# Tuning a minibinder against a PaaX-like repressor domain

The surface this binder covers has two parts: an exposed β-strand edge, and a neighbouring group of helices rich in aliphatic and aromatic side chains, with charged residues around the rim. It belongs to a bacterial protein annotated as a transcriptional repressor PaaX-like central Cas2-like domain-containing protein.

Target sequence: MKQKIILLLASGVVLGLTRSPRSYFKILKGVASEWKEIEKRRLYSIVKEFYQNRLVDFKEKEDGTVEIVLTKDGRKKALSFKIDEIKIKKPEKWDSKWRVVVFDIPEKKKAAREALRKKLKDLKFIELQKSVFINPYECEDEIDFIVEFFQIRPYVRYLRAEYFTNEEQLRIKFNLI

Starting minibinder, 65 residues: QPPNILFVFDVKGMSYKYLKEKIKLLLSMGINFRFVPDGEDPDDENSPAAKKLRKETEKILKELQ

This is the structural model for those sequences.
Amino acid sequence: MKQKIILLLASGVVLGLTRSPRSYFKILKGVASEWKEIEKRRLYSIVKEFYQNRLVDFKEKEDGTVEIVLTKDGRKKALSFKIDEIKIKKPEKWDSKWRVVVFDIPEKKKAAREALRKKLKDLKFIELQKSVFINPYECEDEIDFIVEFFQIRPYVRYLRAEYFTNEEQLRIKFNLI
Amino acid sequence: QPPNILFVFDVKGMSYKYLKEKIKLLLSMGINFRFVPDGEDPDDENSPAAKKLRKETEKILKELQ
Repeated sequence: MKQKIILLLASGVVLGLTRSPRSYFKILKGVASEWKEIEKRRLYSIVKEFYQNRLVDFKEKEDGTVEIVLTKDGRKKALSFKIDEIKIKKPEKWDSKWRVVVFDIPEKKKAAREALRKKLKDLKFIELQKSVFINPYECEDEIDFIVEFFQIRPYVRYLRAEYFTNEEQLRIKFNLI
Repeated sequence: QPPNILFVFDVKGMSYKYLKEKIKLLLSMGINFRFVPDGEDPDDENSPAAKKLRKETEKILKELQ
């Protein structure tokens, strides 16, 4: 429940950052279905924990209402929960196009560069050459989320290619023959 | 007794269509809410962006009645 509350609070920012807001709305609708069963004391206890952990700010009004707003740290936490759930969906039929991620990330952002490399490998990208990664399946929304999470968007390009020289080796590696 | 909670949502670059879908979702959840433009002080309700967002929200709430 805690992750779902933070994801809901971050939804206004995430929906503005994605090209496919329908995927994020599916997650939020899952939150809504569970929300009807939450006890108000449990909700308030969770909110107090978020405040103690600096994930939210809250302000008590004269009428006893508590206003809750996500902090910068809470926004980061919400995005971290989403980043771990990212998976690339394998279609039933490959569209015969390649997706390429190319990046040139400065040394001062070395930690983000290495995190991107690790995430791309976890998503089953193959490194063609230094800082050039390839996958056969559509993943533009997933890459968009990753580059926003690591704050490296100016240094990363997403390409769609219809062929490569020697692509038969790639087809074998991805079982696409 | 637990207090009433009002959720303040930062919104960024959200189209009217998606703002409407978000409001529908929040209403279905029974959530008390208000919106603020991302990167602005939640207490600054008089900025041009805050006024525009409030007008759009009120328009959507009327459409959903």

The binder's first strand pairs with the target's edge through backbone hydrogen bonds to V66 and I68, while its first helix lies along the target from P21 to W35. All structures and outcomes here come from computation, and none has been measured experimentally. Each round makes one mutation in the template, meaning the best design so far, and is judged against it.

## Round 1: Y18D

Y18D, in the binder's first helix, scores about level with the template. Tyrosine rests against target P21 and F25, whereas aspartate touches L15 and P21. Elsewhere, binder K22 gains hydrogen bonds to the target, and binder D38 loses its salt bridge to target R75. These changes may offset one another, and the template keeps its tyrosine.

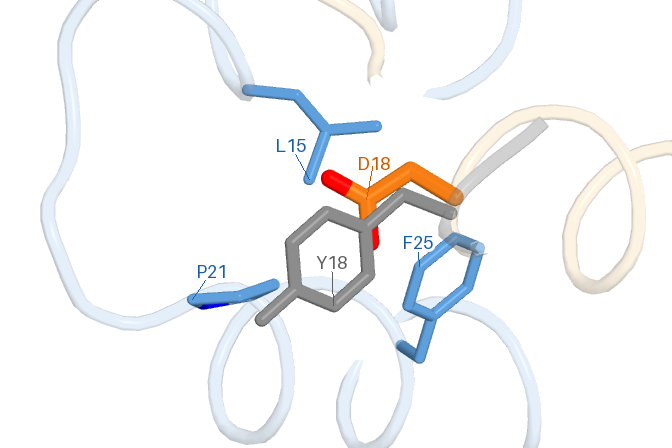
Y18D beside target L15, P21 and F25, with the old side chain in gray, the new one in orange and target residues in blue. In every panel, a dashed line is a polar contact in that particular model; a bond that most other predictions lack is treated as absent in the text.

## Round 2: F9V

With F9V, the design is predicted to bind more weakly, so it is set aside. The phenylalanine extends from the binder's first strand to target L8 and L9. The valine variant cannot be placed reliably, which leaves its contacts unknown, but such a short side chain plausibly fails to reach these leucines.

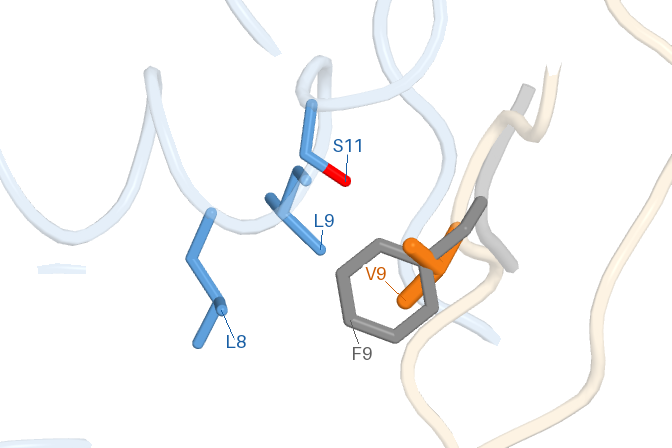
F9V with target L8, L9 and S11.

## Round 3: Y18Q

Y18Q leaves the modelled interaction essentially unchanged and is not adopted. Glutamine only grazes target P21 and F25, where tyrosine makes fuller contact. Binder M14 also loses touch with target G12, and binder D38 with target R75. With two replacements tolerated, the tyrosine ring appears to contribute little.

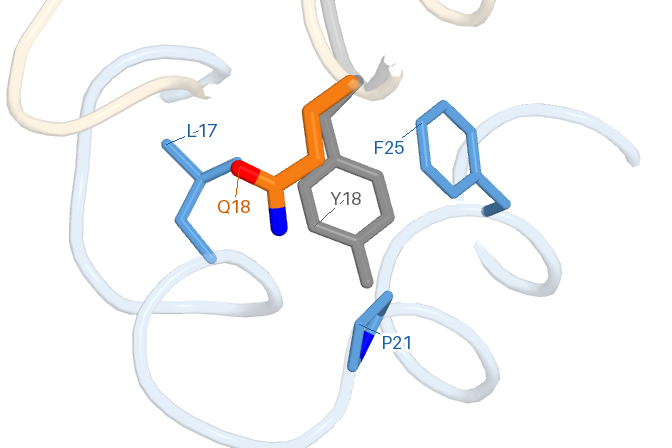
Y18Q near target L17, P21 and F25.

## Round 4: P2L

P2L, in the binder's N-terminal loop, ranks alongside the template. Leucine lies against target K40 and R41 just as proline does, and a larger hydrophobic group may have little to gain beside these charged residues. Added contacts elsewhere, including binder I5 with target I68, bring no clear benefit. Proline stays.

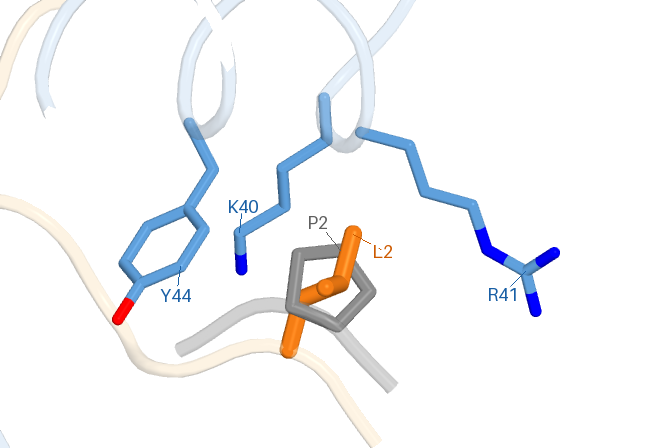
P2L with target K40, R41 and Y44.

## Round 5: L6H

L6H is predicted to destabilize the complex and is dropped. Binder L6 sits in the middle of the paired strand, its backbone hydrogen-bonded to target V66 and I68 and its side chain against E67. The histidine variant yields no trustworthy bound arrangement. One possibility is that the polar ring fits poorly here and unsettles the pairing, even though the backbone groups are the same.

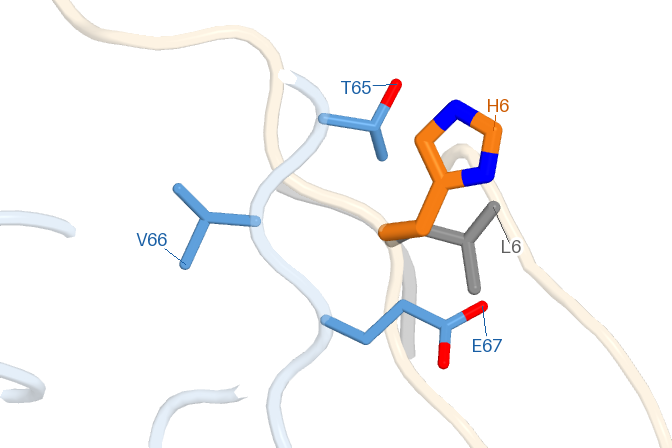
L6H beside target T65, V66 and E67.

## Round 6: D10W

The modelled interaction gets stronger with D10W, further along the same strand. Aspartate forms a salt bridge with target R75. Tryptophan gives that up, lies against target V69 and makes a hydrogen bond to the backbone of L70.

An exposed salt bridge is often worth little, because water solvates both partners well. An indole can bury nonpolar surface and also donate a hydrogen bond, which probably makes it the better trade. D10W enters the template.

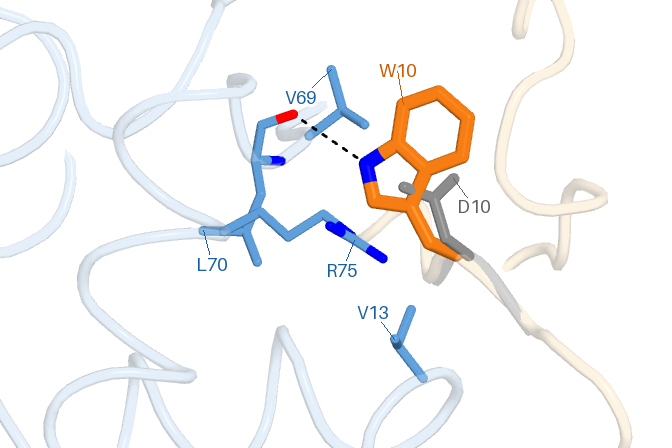
D10W among target V13, V69, L70 and R75.

## Round 7: I31Y

I31Y scores below the new template. In the loop after the binder's first helix, isoleucine touches target W35, while tyrosine meets L43 instead. Binder F9 also loses target L8, and the backbone hydrogen bond between binder K12 and target G12 disappears. The larger ring seems to shift the binder on the helical surface, and I31 is retained.

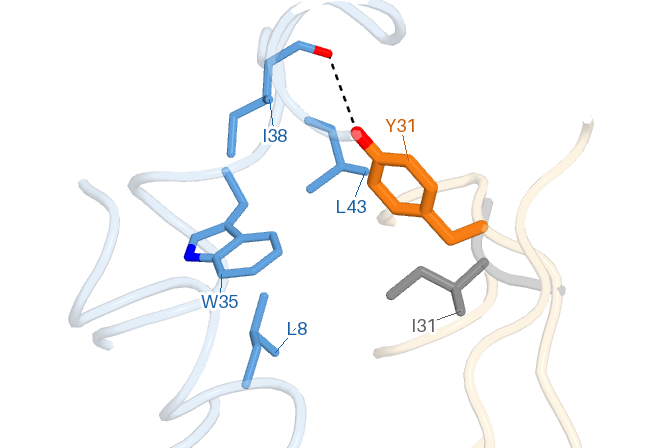
I31Y with target L8, W35, I38 and L43.

## Round 8: M29F

M29F, at the end of the binder's first helix, ranks lower and is not kept. Methionine fits against target V31, A32 and W35. Phenylalanine keeps A32 and the backbone hydrogen bond to W35, but exchanges the packing with V31 and W35 for L8 and L28. Hydrogen bonds from binder W10 to target L70 and from binder K12 to target G12 are lost. A flexible chain may follow this surface more easily than a rigid ring.

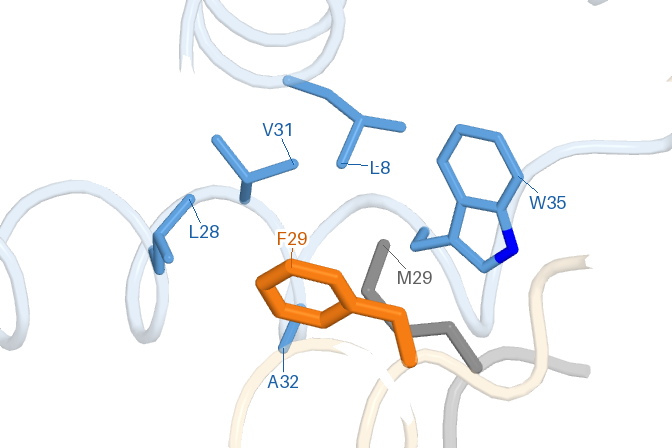
M29F among target L8, L28, V31, A32 and W35.

## Round 9: Y18K

The Y18K design is predicted to bind more tightly and becomes the template. Lysine gives up tyrosine's contact with target F25, keeps P21, adds L15, and hydrogen-bonds to the backbone of L15 and T18. Binder I5 and F7 also gain contact with target I68.

Lysine's long chain can lie on nonpolar surface while its amino group reaches backbone carbonyls. That may explain why it helps where the shorter aspartate and glutamine do not, although those were tried before D10W was present.

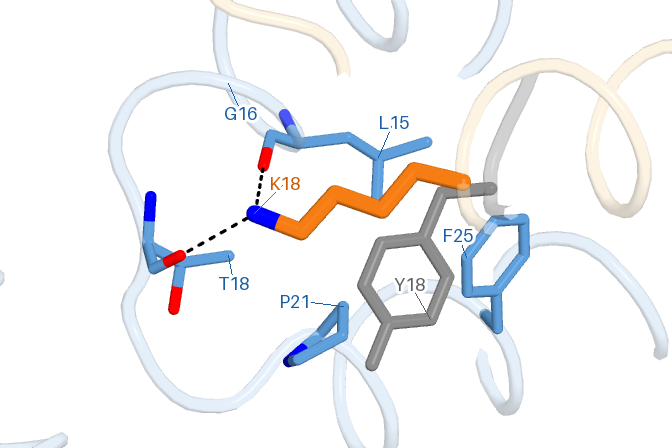
Y18K with target L15, G16, T18, P21 and F25.

## Round 10: F9L

F9L scores far below the template, which now carries D10W+Y18K, and is discarded. Leucine keeps phenylalanine's contact with target L9 but loses L8, and binder I5 and F7 both come away from target I68. Binder M29 picks up target L8 without making up the difference. As with valine, hydrophobicity alone seems insufficient: the site apparently needs the ring's reach or shape.

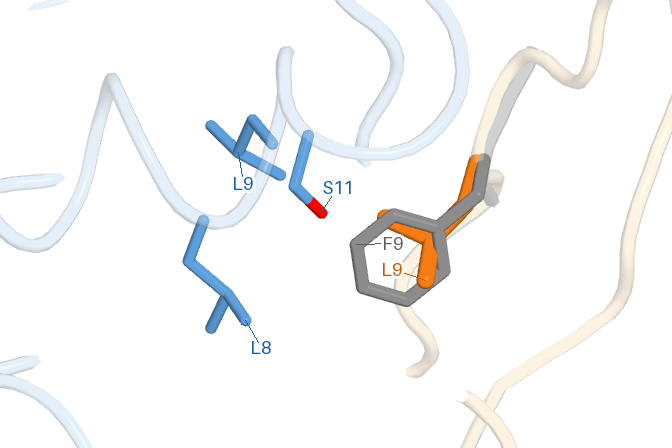
F9L beside target L8, L9 and S11.

## Round 11: V8I

V8I makes no appreciable difference to predicted binding. In the binder's paired strand, both residues hydrogen-bond through the backbone to target I68 and touch E67 and V69, though isoleucine loses the packing against I68. Both are β-branched and suit a strand, which probably explains the tolerance. Valine remains.

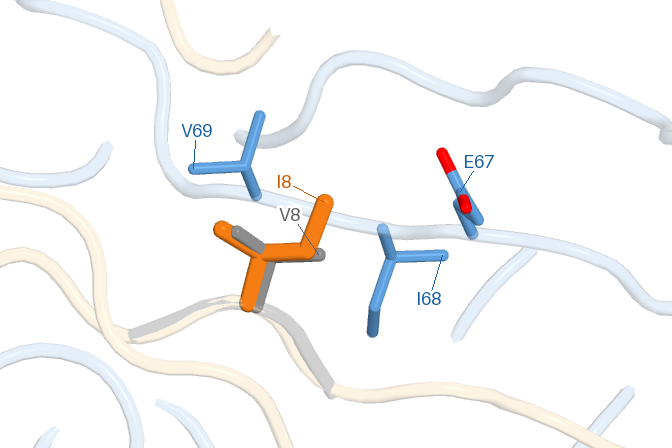
V8I along target E67, I68 and V69.

## Round 12: K22H

K22H, in the binder's first helix, is predicted to stabilize the complex. Lysine hydrogen-bonds to target S11 and touches G12. Histidine preserves that hydrogen bond and nestles against S11, L15 and F25, while binder M29 gains contact with target L8. A compact polar ring seems well matched to a serine in hydrophobic surroundings. The mutation is carried forward.

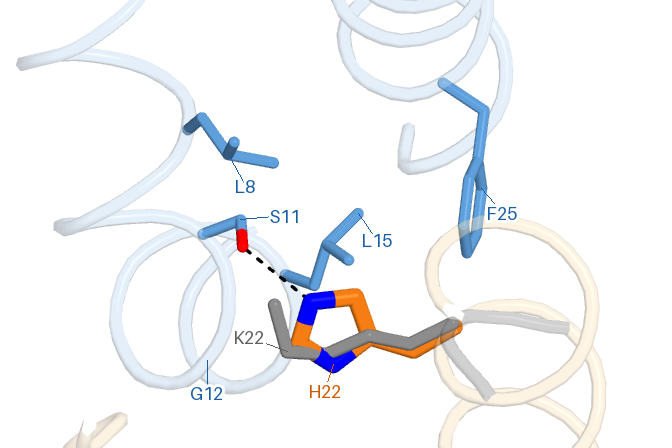
K22H among target L8, S11, G12, L15 and F25.

## Round 13: P3F

With P3F, the modelled interaction gets weaker, and the template stands. Proline contacts target Y44 and V66, but phenylalanine retains only V66. The neighbouring binder P2 also loses target K40, R41 and Y44. Proline restricts the backbone, so its role may be to hold the whole N-terminal loop against the target.

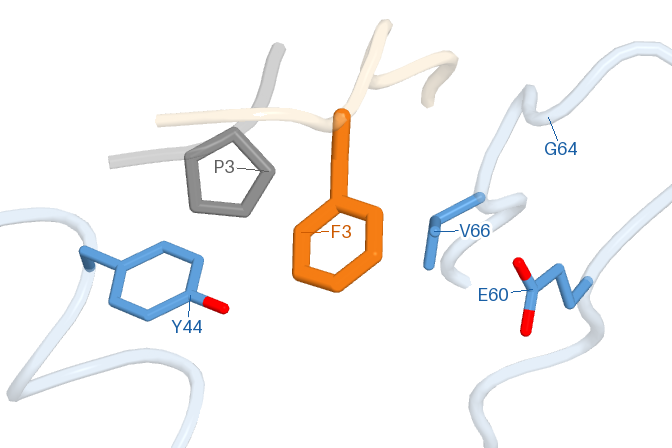
P3F near target Y44, E60, G64 and V66.

## Round 14: I5L

I5L ranks about even with the template and is not taken up. Either isomer reaches from the binder's first strand to target L43, Y44 and I68. Nearby, binder F7 trades target L43 for V47, and binder V8 loses its packing with target I68. This hydrophobic patch appears able to absorb a small change of shape.

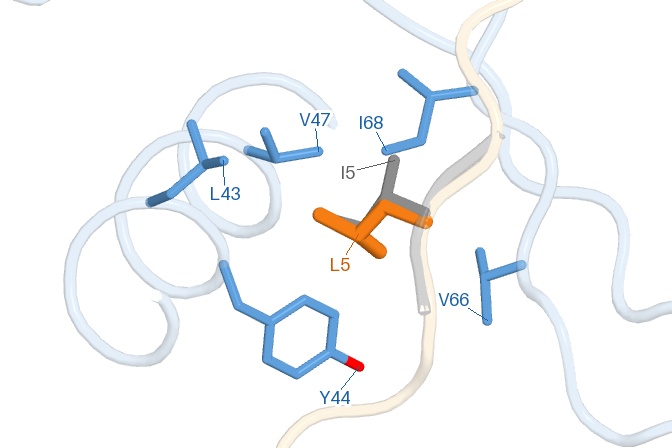
I5L with target L43, Y44, V47, V66 and I68.

## Round 15: F9L

Repeated on the template that includes K22H, F9L is again predicted to bind more weakly. Leucine once more touches target L9 without reaching L8, and this time binder V8 loses its packing with target I68. The same missing L8 contact in two backgrounds supports the inference that the ring is needed to span both leucines. Phenylalanine stays.

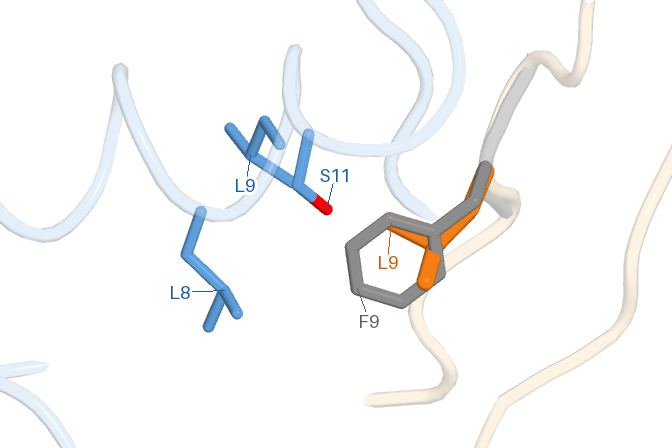
F9L with target L8, L9 and S11.

## The resulting design

The best design carries D10W+Y18K+K22H. It ranks far higher than the starting binder, and its interface is predicted with confidence.

Final sequence: QPPNILFVFWVKGMSYKKLKEHIKLLLSMGINFRFVPDGEDPDDENSPAAKKLRKETEKILKELQ

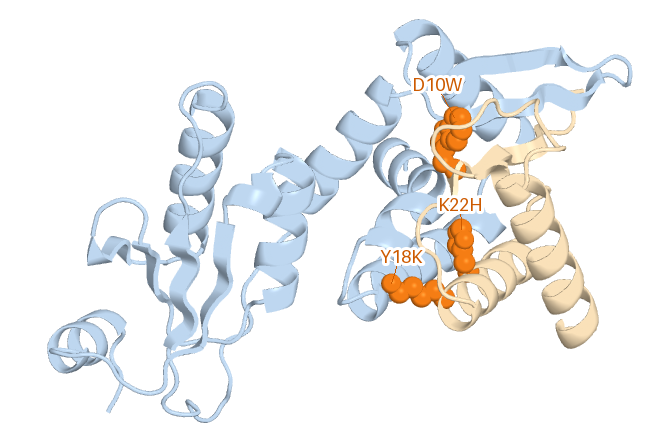
The whole final complex, with the target in pale blue, the binder in pale orange and the side chains changed by D10W+Y18K+K22H as orange spheres.

## What this target wants from a binder

The predictions favor a strand that pairs with target V66 and I68 through the backbone of binder positions 4, 6 and 8. Along it they favor hydrophobic side chains: isoleucine or leucine at 5, leucine over histidine at 6, valine or isoleucine at 8, and especially phenylalanine at 9, spanning target L8 and L9. At binder position 10, tryptophan against target V69 and L70 is preferred to a salt-bridging aspartate.

On the binder's helix, the favored residues combine a hydrogen bond with nonpolar contact: lysine at 18 reaches the backbone of target L15 and T18, and histidine at 22 meets target S11, L15 and F25.

The predictions argue against shrinking binder F9, and against aromatic replacements for binder P3 beside target Y44, or for binder M29 and I31 beside target W35. Added bulk appears useful only where it leaves the neighbouring contacts intact.